Scientist: The target is a Hedgehog/Intein (Hint) domain-containing protein from Roseovarius indicus, possibly just one domain of it: MKLLFVPKSRRAPMTLARTGDSLTIDGEAFDFSGLPDGGTLPREAIDCARIAGDVSRDAAGVLTVPLYLPHGPGAPRHTRFPDPMTLTEDGPVALPPYDTEPNRGA

The starting design is an 89-residue minibinder: MKELEEIAKLAQEDPKEAARLLSQYLKENEELDPDGIYGAFLGILRGAKKLGDKKIAKIFYKVFKVYAKKYGISDEDVEEFKKEYEEVQ

Folding the sequences together gives this model.
Amino acid sequence: MKLLFVPKSRRAPMTLARTGDSLTIDGEAFDFSGLPDGGTLPREAIDCARIAGDVSRDAAGVLTVPLYLPHGPGAPRHTRFPDPMTLTEDGPVALPPYDTEPNRGA
Amino acid sequence: MKELEEIAKLAQEDPKEAARLLSQYLKENEELDPDGIYGAFLGILRGAKKLGDKKIAKIFYKVFKVYAKKYGISDEDVEEFKKEYEEVQ
């Protein structure tokens, strides 16, 4: 499973966990296991504000899930310019940090 | 149109491949025949029912609702589709 991130300021932090072809987003499970190889699930078919675009499965069976990545006003560079993530294990997803420890403590 | 009928027929034997072809067809075509679309989705749902494949049925019910609204499929036809979907569950 691959996650693509679209950074989005002024939104609440997200929680994310994977179970196979499912993602639990803010505590709600979204199961993509019925999406065929080469298939696309339109964004409009997904009742989740965190989903940023269509969910697709390639010919090799790999899901790609576009997500908004929320960040605070002091978010570090890798949260504001996030790389794609490839998930190889189930469980909680370690997202880029919502914000940094403020530099006021430097 | 003929492609949607072929997808509906294929769904009787291989709903997974029919679902893949329908996904591709929807992506490539912006102006779609509502009757052809309904028939293709219904074929996939019935094929999934025959095989007990609840996961394909669930995904394609969600996709169907998007396209039913887009192409003006009647509320009566949507409700009938929903009743058949509930039988797969």

Where does it sit?

Colleague: On the target's strands, loops and short helix from about Asp31 to Ala45, which face binder helices 2 and 4. Every structure and binding outcome here is predicted, and none is measured.

Scientist: What is the expected binding outcome of K55H/I59F?

Colleague: Probably greatly diminished binding. In helix 4, binder Lys55 forms a salt bridge with target Asp31 and a hydrogen bond to Ser33, while Ile59 rests against target Gly34, Leu35 and Leu41. The variant has no reliable pose. Lost charge or a crowding ring could each be responsible. The starting design remains our template, the best so far.

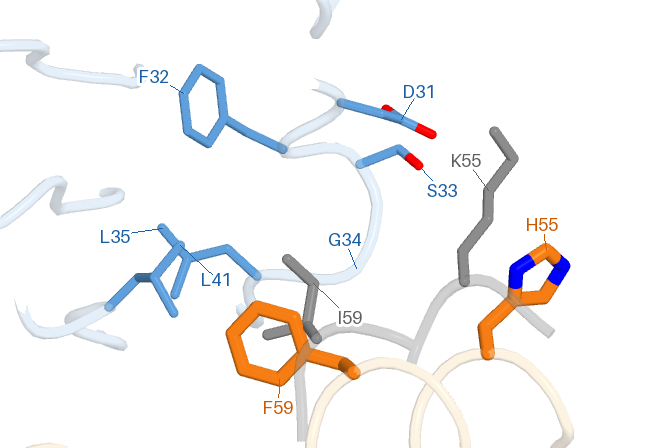
K55H/I59F near target Asp31, Ser33, Leu35 and Leu41, with old side chains gray, new ones orange and target residues blue. These views use one predicted model apiece and draw its polar contacts as dashes; the text counts only contacts that most of the models share.

Scientist: If the template acquires V66L/Y67W, which way would binding move?

Colleague: Sharply downward, most likely. Binder Val66 lies against target Glu44 and Ala45, and Tyr67 grazes target Pro42. Both helix 4 side chains grow, perhaps beyond the room available, and the variant cannot be placed with confidence.

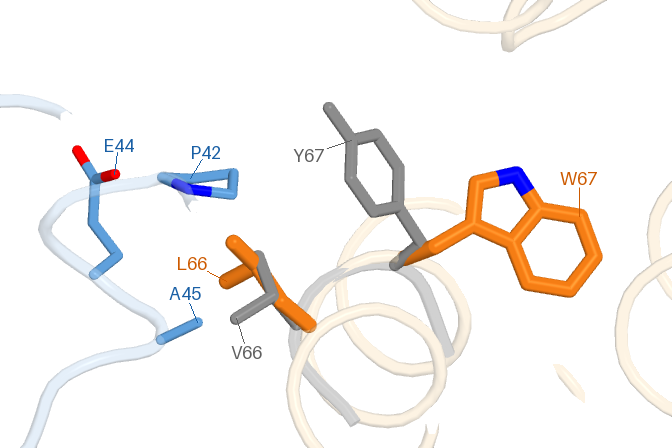
V66L/Y67W beside target Pro42, Glu44 and Ala45.

Scientist: Describe the binding consequence of K62M/K70R.

Colleague: Improvement, as predicted. Binder Lys62 only brushes target Ala45, whereas the flexible, nonpolar Met62 settles against Leu41, Ala45 and Ile46. Further along helix 4, Lys70 has no lasting contact, but Arg70 forms a salt bridge with target Glu44. Either gain could matter, although binder Arg20 loses its packing against target Asp37. This becomes the template.

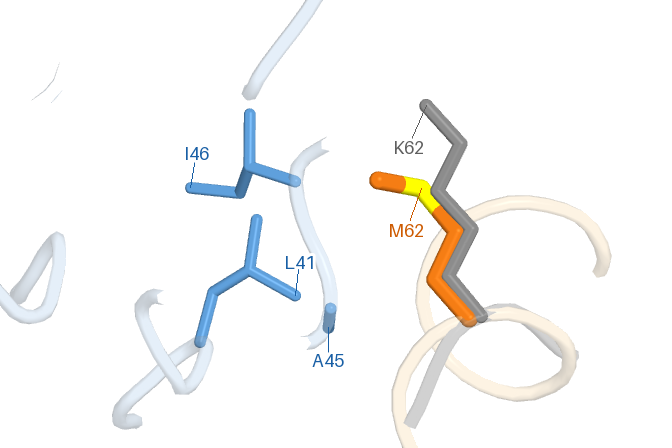
K62M with target Leu41, Ala45 and Ile46.

Scientist: What should we expect from K27Y/K55E?

Colleague: Probably diminished binding. In this template, Lys27 in helix 2 skims target Gly38 and Thr40, and Tyr27 finds no steady partner. Binder Glu55 still touches target Ser33 but loses the hydrogen bond and the Asp31 salt bridge. Placing one acid near another plausibly contributes.

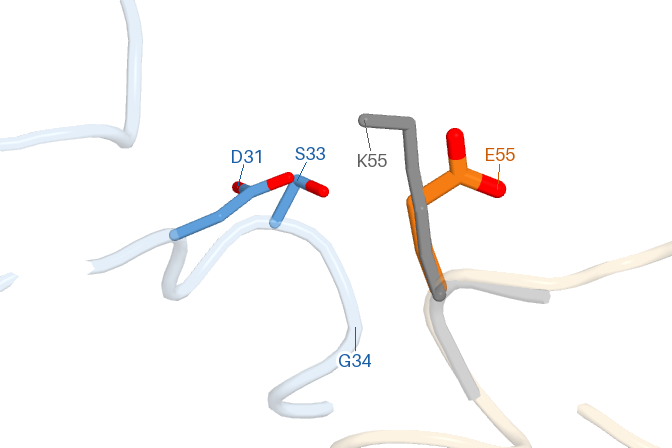
K55E with target Asp31, Ser33 and Gly34.

Scientist: Where would I59P/V66I take binding?

Colleague: Far downward, most likely. Binder Ile59 covers target Gly34 and Leu35, and Val66 meets target Glu44 and Ala45, but the variant has no dependable pose. Proline lacks the backbone hydrogen donor a helix uses, so it may distort helix 4. The larger Ile66 could also interfere.

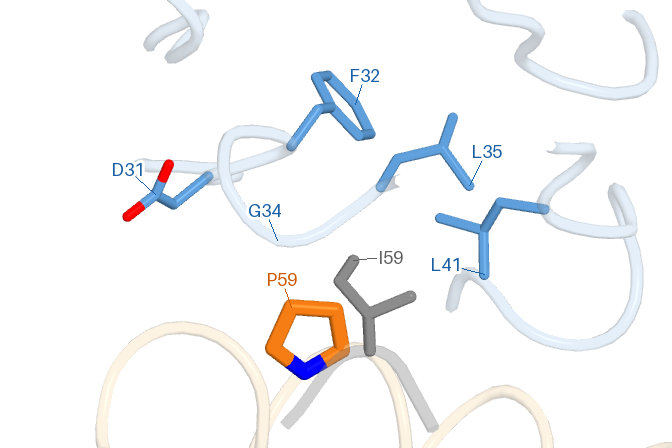
I59P, overlaid on the template's pose, near target Gly34, Leu35 and Leu41.

Scientist: How would you sum up R20V/I56F?

Colleague: A predicted improvement. In helix 2, binder Arg20 only grazes target Pro36 and Asp37, while the compact Val20 fits against Pro36 and Gly38. In helix 4, Ile56 hardly reaches target Gly34, while Phe56 lies against Pro36, and aromatic rings often pair well with proline. Binder Lys16 also gains packing with target Pro36, and Ile59 with target Leu41, though Phe60 loses target Pro36 and Met62 loses target Ile46. Enclosing the proline may explain the gain, and both mutations join the template.

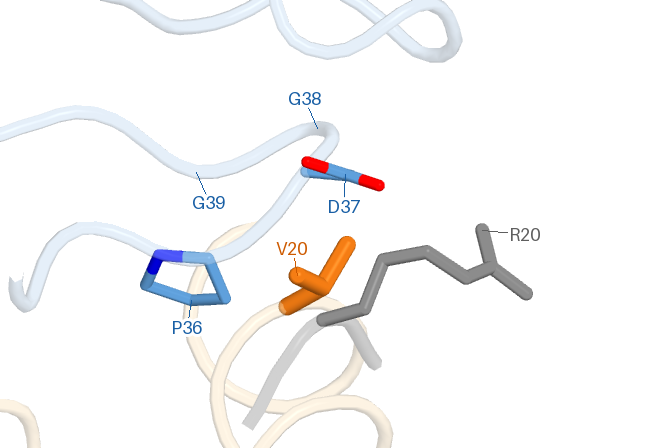
R20V near target Pro36, Asp37 and Gly38, with the old binder overlaid on the new pose.

Scientist: What is the expected outcome of I37V/E80K?

Colleague: Probably improved binding. Neither binder position, 37 in helix 3 or 80 in helix 5, holds a target contact before or after. One side chain shrinks and the other reverses charge, but the contacts don't explain the result. The template takes both.

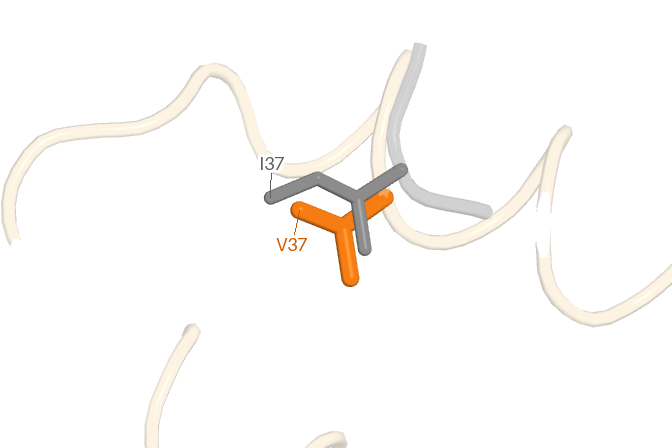
I37V, with no target residue near enough to draw.

Scientist: Suppose it acquires K55S/F81I. Which way does binding go?

Colleague: Downward, most likely. Binder Ser55 hydrogen-bonds to target Ser33, but gives up lysine's salt bridge to Asp31, possibly a poor trade. Binder position 81, in helix 5, has no stable target contact with either residue, though it could act through the fold.

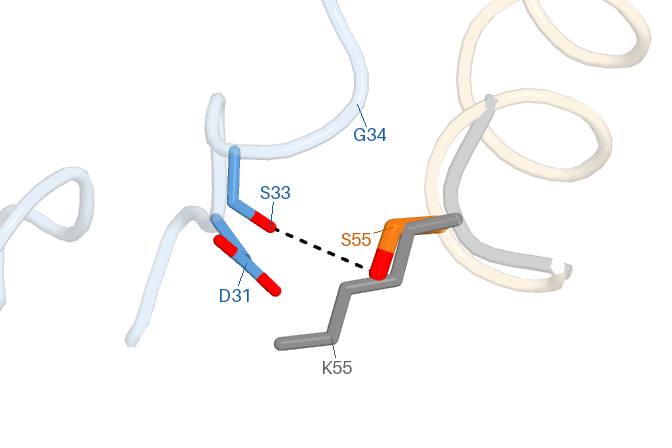
K55S beside target Asp31, Ser33 and Gly34.

Scientist: In brief, what follows from M62W/R70M?

Colleague: A large predicted decline. Binder Met62 spans target Leu41 and Ala45, whereas the rigid, bulky Trp62 keeps only Leu41. Binder Arg70 just brushes target Glu44 in this template, and neutral Met70 loses even that. Poorer fit and lost charge may both count.

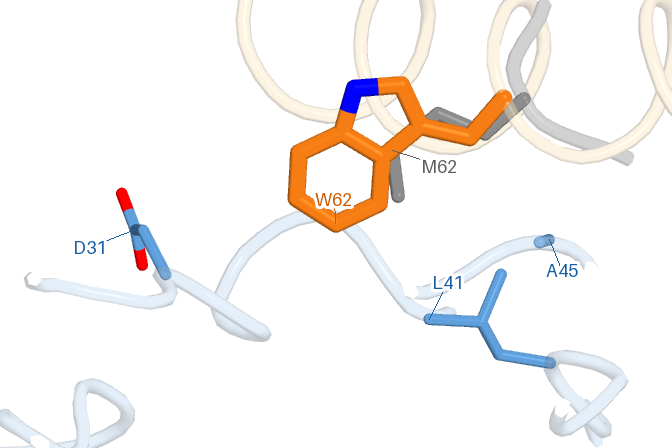
M62W with target Asp31, Leu41 and Ala45.

Scientist: What is F56L/Y67K expected to do?

Colleague: Probably weaken binding greatly. Binder Leu56 still meets target Pro36, as Phe56 does. Where binder Tyr67 grazes target Pro42, Lys67 packs against it and adds a salt bridge to Glu44. Those contacts don't explain the drop, though the two lost aromatic rings may matter to fit or folding.

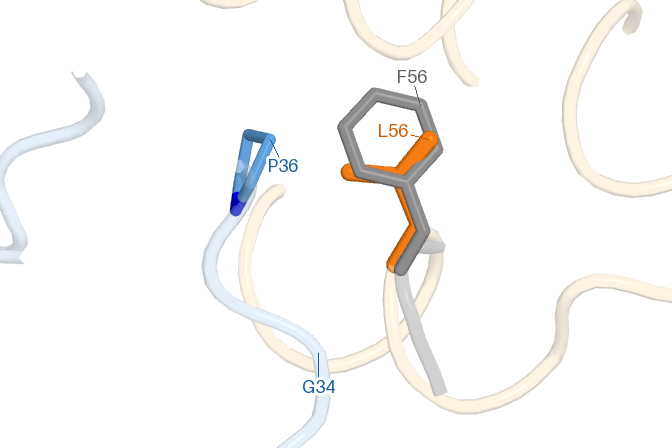
F56L next to target Gly34 and Pro36.

Scientist: Which direction would binding move with I59R/M62F?

Colleague: Steeply downward, most likely. Binder Ile59 and Met62 together cover target Gly34, Leu35, Leu41 and Ala45, and the variant yields no trustworthy pose. Arginine brings charge to this nonpolar patch, and phenylalanine adapts less readily than methionine, so either could disrupt it.

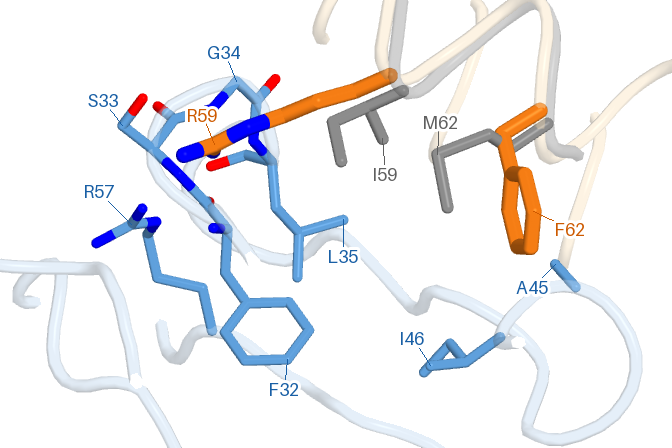
I59R/M62F, overlaid on the template's pose, near target Gly34, Leu35, Ala45 and Ile46.

Scientist: Your short verdict on K55Y/F56H?

Colleague: A large decline is expected. Binder Tyr55 replaces the salt bridge to target Asp31 with glancing contacts there and at Ser33 and Gly34. Binder His56 retains phenylalanine's contact with target Pro36, adding packing and a backbone hydrogen bond at Gly34. Those additions apparently cannot offset the lost charge, the more polar ring, or both.

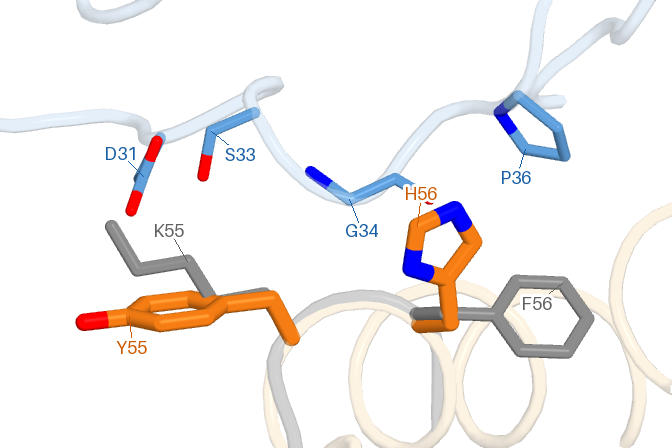
K55Y/F56H with target Asp31, Ser33, Gly34 and Pro36.

Scientist: What outcome is predicted for I59L/V63N?

Colleague: Probably much weaker binding. Binder Leu59 keeps target Gly34 and Leu41 but loses Leu35. Binder Val63, in helix 4, now lightly touches target Thr40, Leu41 and Pro42, whereas Asn63 hydrogen-bonds to the Thr40 backbone and leans on Leu41. Binder Val66 gains target Pro42 too. Isoleucine's particular branching may matter, or burying a polar amide may cost more than its bond returns.

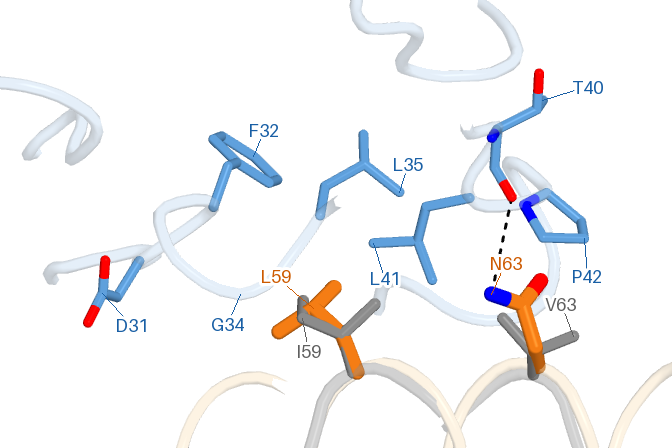
I59L/V63N among target Gly34, Leu35, Thr40, Leu41 and Pro42.

Scientist: If the template takes on F56W/I59E, where does binding head?

Colleague: Far downward, most likely. Binder Phe56 sits on target Pro36 and Ile59 on the patch around target Leu35, but no convincing pose emerges for the variant. Tryptophan may be too large, and glutamate would be costly to bury against leucines.

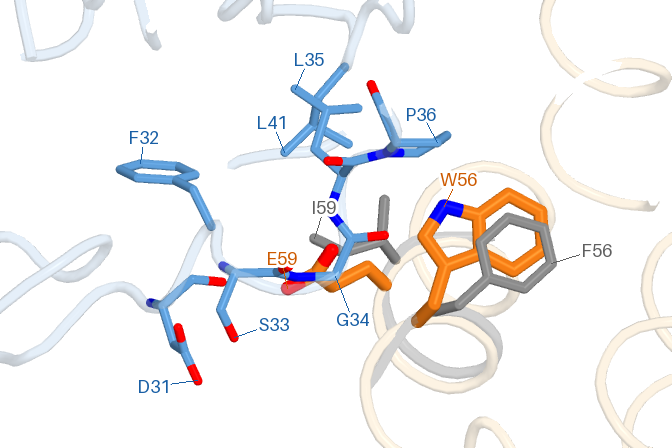
F56W/I59E, overlaid on the template's pose, near target Gly34, Leu35, Pro36 and Leu41.

Scientist: Describe K16H/I59R briefly.

Colleague: A steep predicted decline. In the template, Lys16 of helix 2 lies against target Pro36, and Ile59 against target Gly34, Leu35 and Leu41. The new contacts are too uncertain to describe. Both variants carrying Arg59 lack a reliable pose, which casts suspicion on it, though neither isolates it.

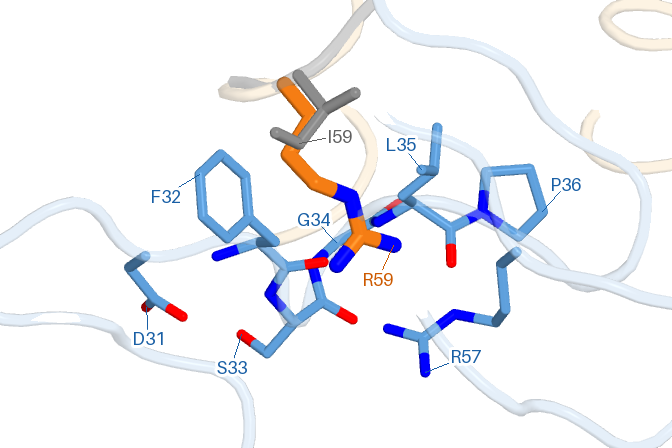
I59R, overlaid on the template's pose, near target Gly34, Leu35 and Pro36.

Scientist: What is the expected binding outcome of F56Y/V63T?

Colleague: Probably greatly diminished binding. Binder Tyr56 stays on target Pro36, and Thr63 packs against target Pro42, which valine only skims. Binder Val66 also gains Pro42, while binder Val20 loses Pro36. Each mutation introduces a hydroxyl near nonpolar surface, which may be unfavorable, but the contacts hardly account for so large a drop.

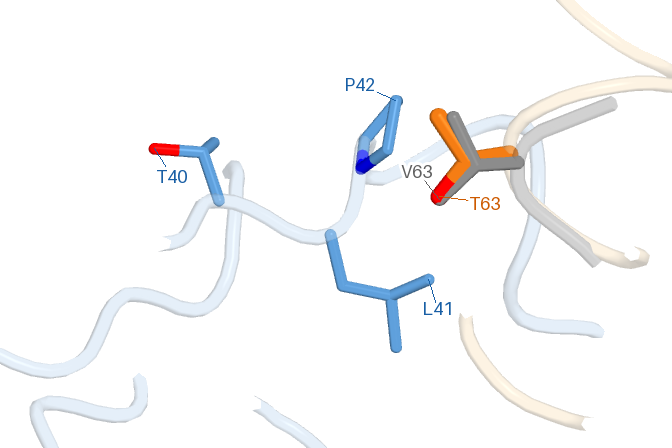
V63T with target Thr40, Leu41 and Pro42.

Scientist: Which design comes out best overall?

Colleague: The template carrying R20V/I37V/I56F/K62M/K70R/E80K. It is predicted to bind far better than the start, with a confidently modelled interface: MKELEEIAKLAQEDPKEAAVLLSQYLKENEELDPDGVYGAFLGILRGAKKLGDKKFAKIFYMVFKVYAKRYGISDEDVEKFKKEYEEVQ

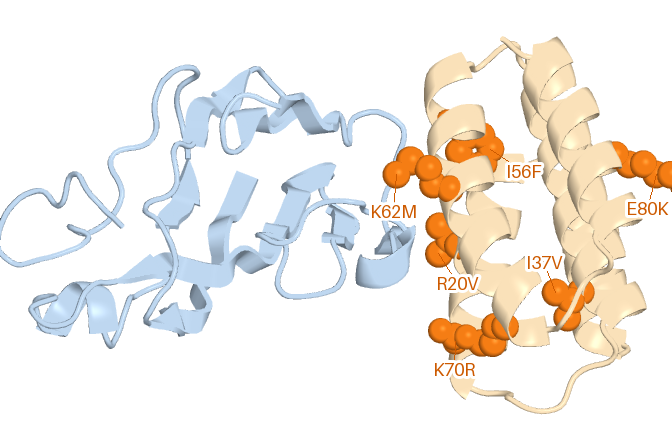
The whole final complex, with the target pale blue, the binder pale orange and side chains that differ from the start as orange spheres.

Scientist: So what does this target want from a binder?

Colleague: The predictions favor a closely fitted nonpolar center on helix 4: Ile59 against target Gly34, Leu35 and Leu41, flexible Met62 across target Leu41 and Ala45, and small Val66 against target Glu44 and Ala45. They favor surrounding target Pro36 with the binder's aromatic Phe56, compact Val20 and long Lys16. For polar contacts, binder Lys55 pairs its positive charge with target Asp31, and binder Lys27 hydrogen-bonds to target Thr40.

Because the mutations come in pairs, individual preferences remain inferences. Still, the predictions argue against removing the positive charge at binder position 55, replacing Phe56 or Ile59 even with close relatives, putting rings at 62, making 63 polar or enlarging 66. They favor preserving that fit over trading it for an extra hydrogen bond or salt bridge.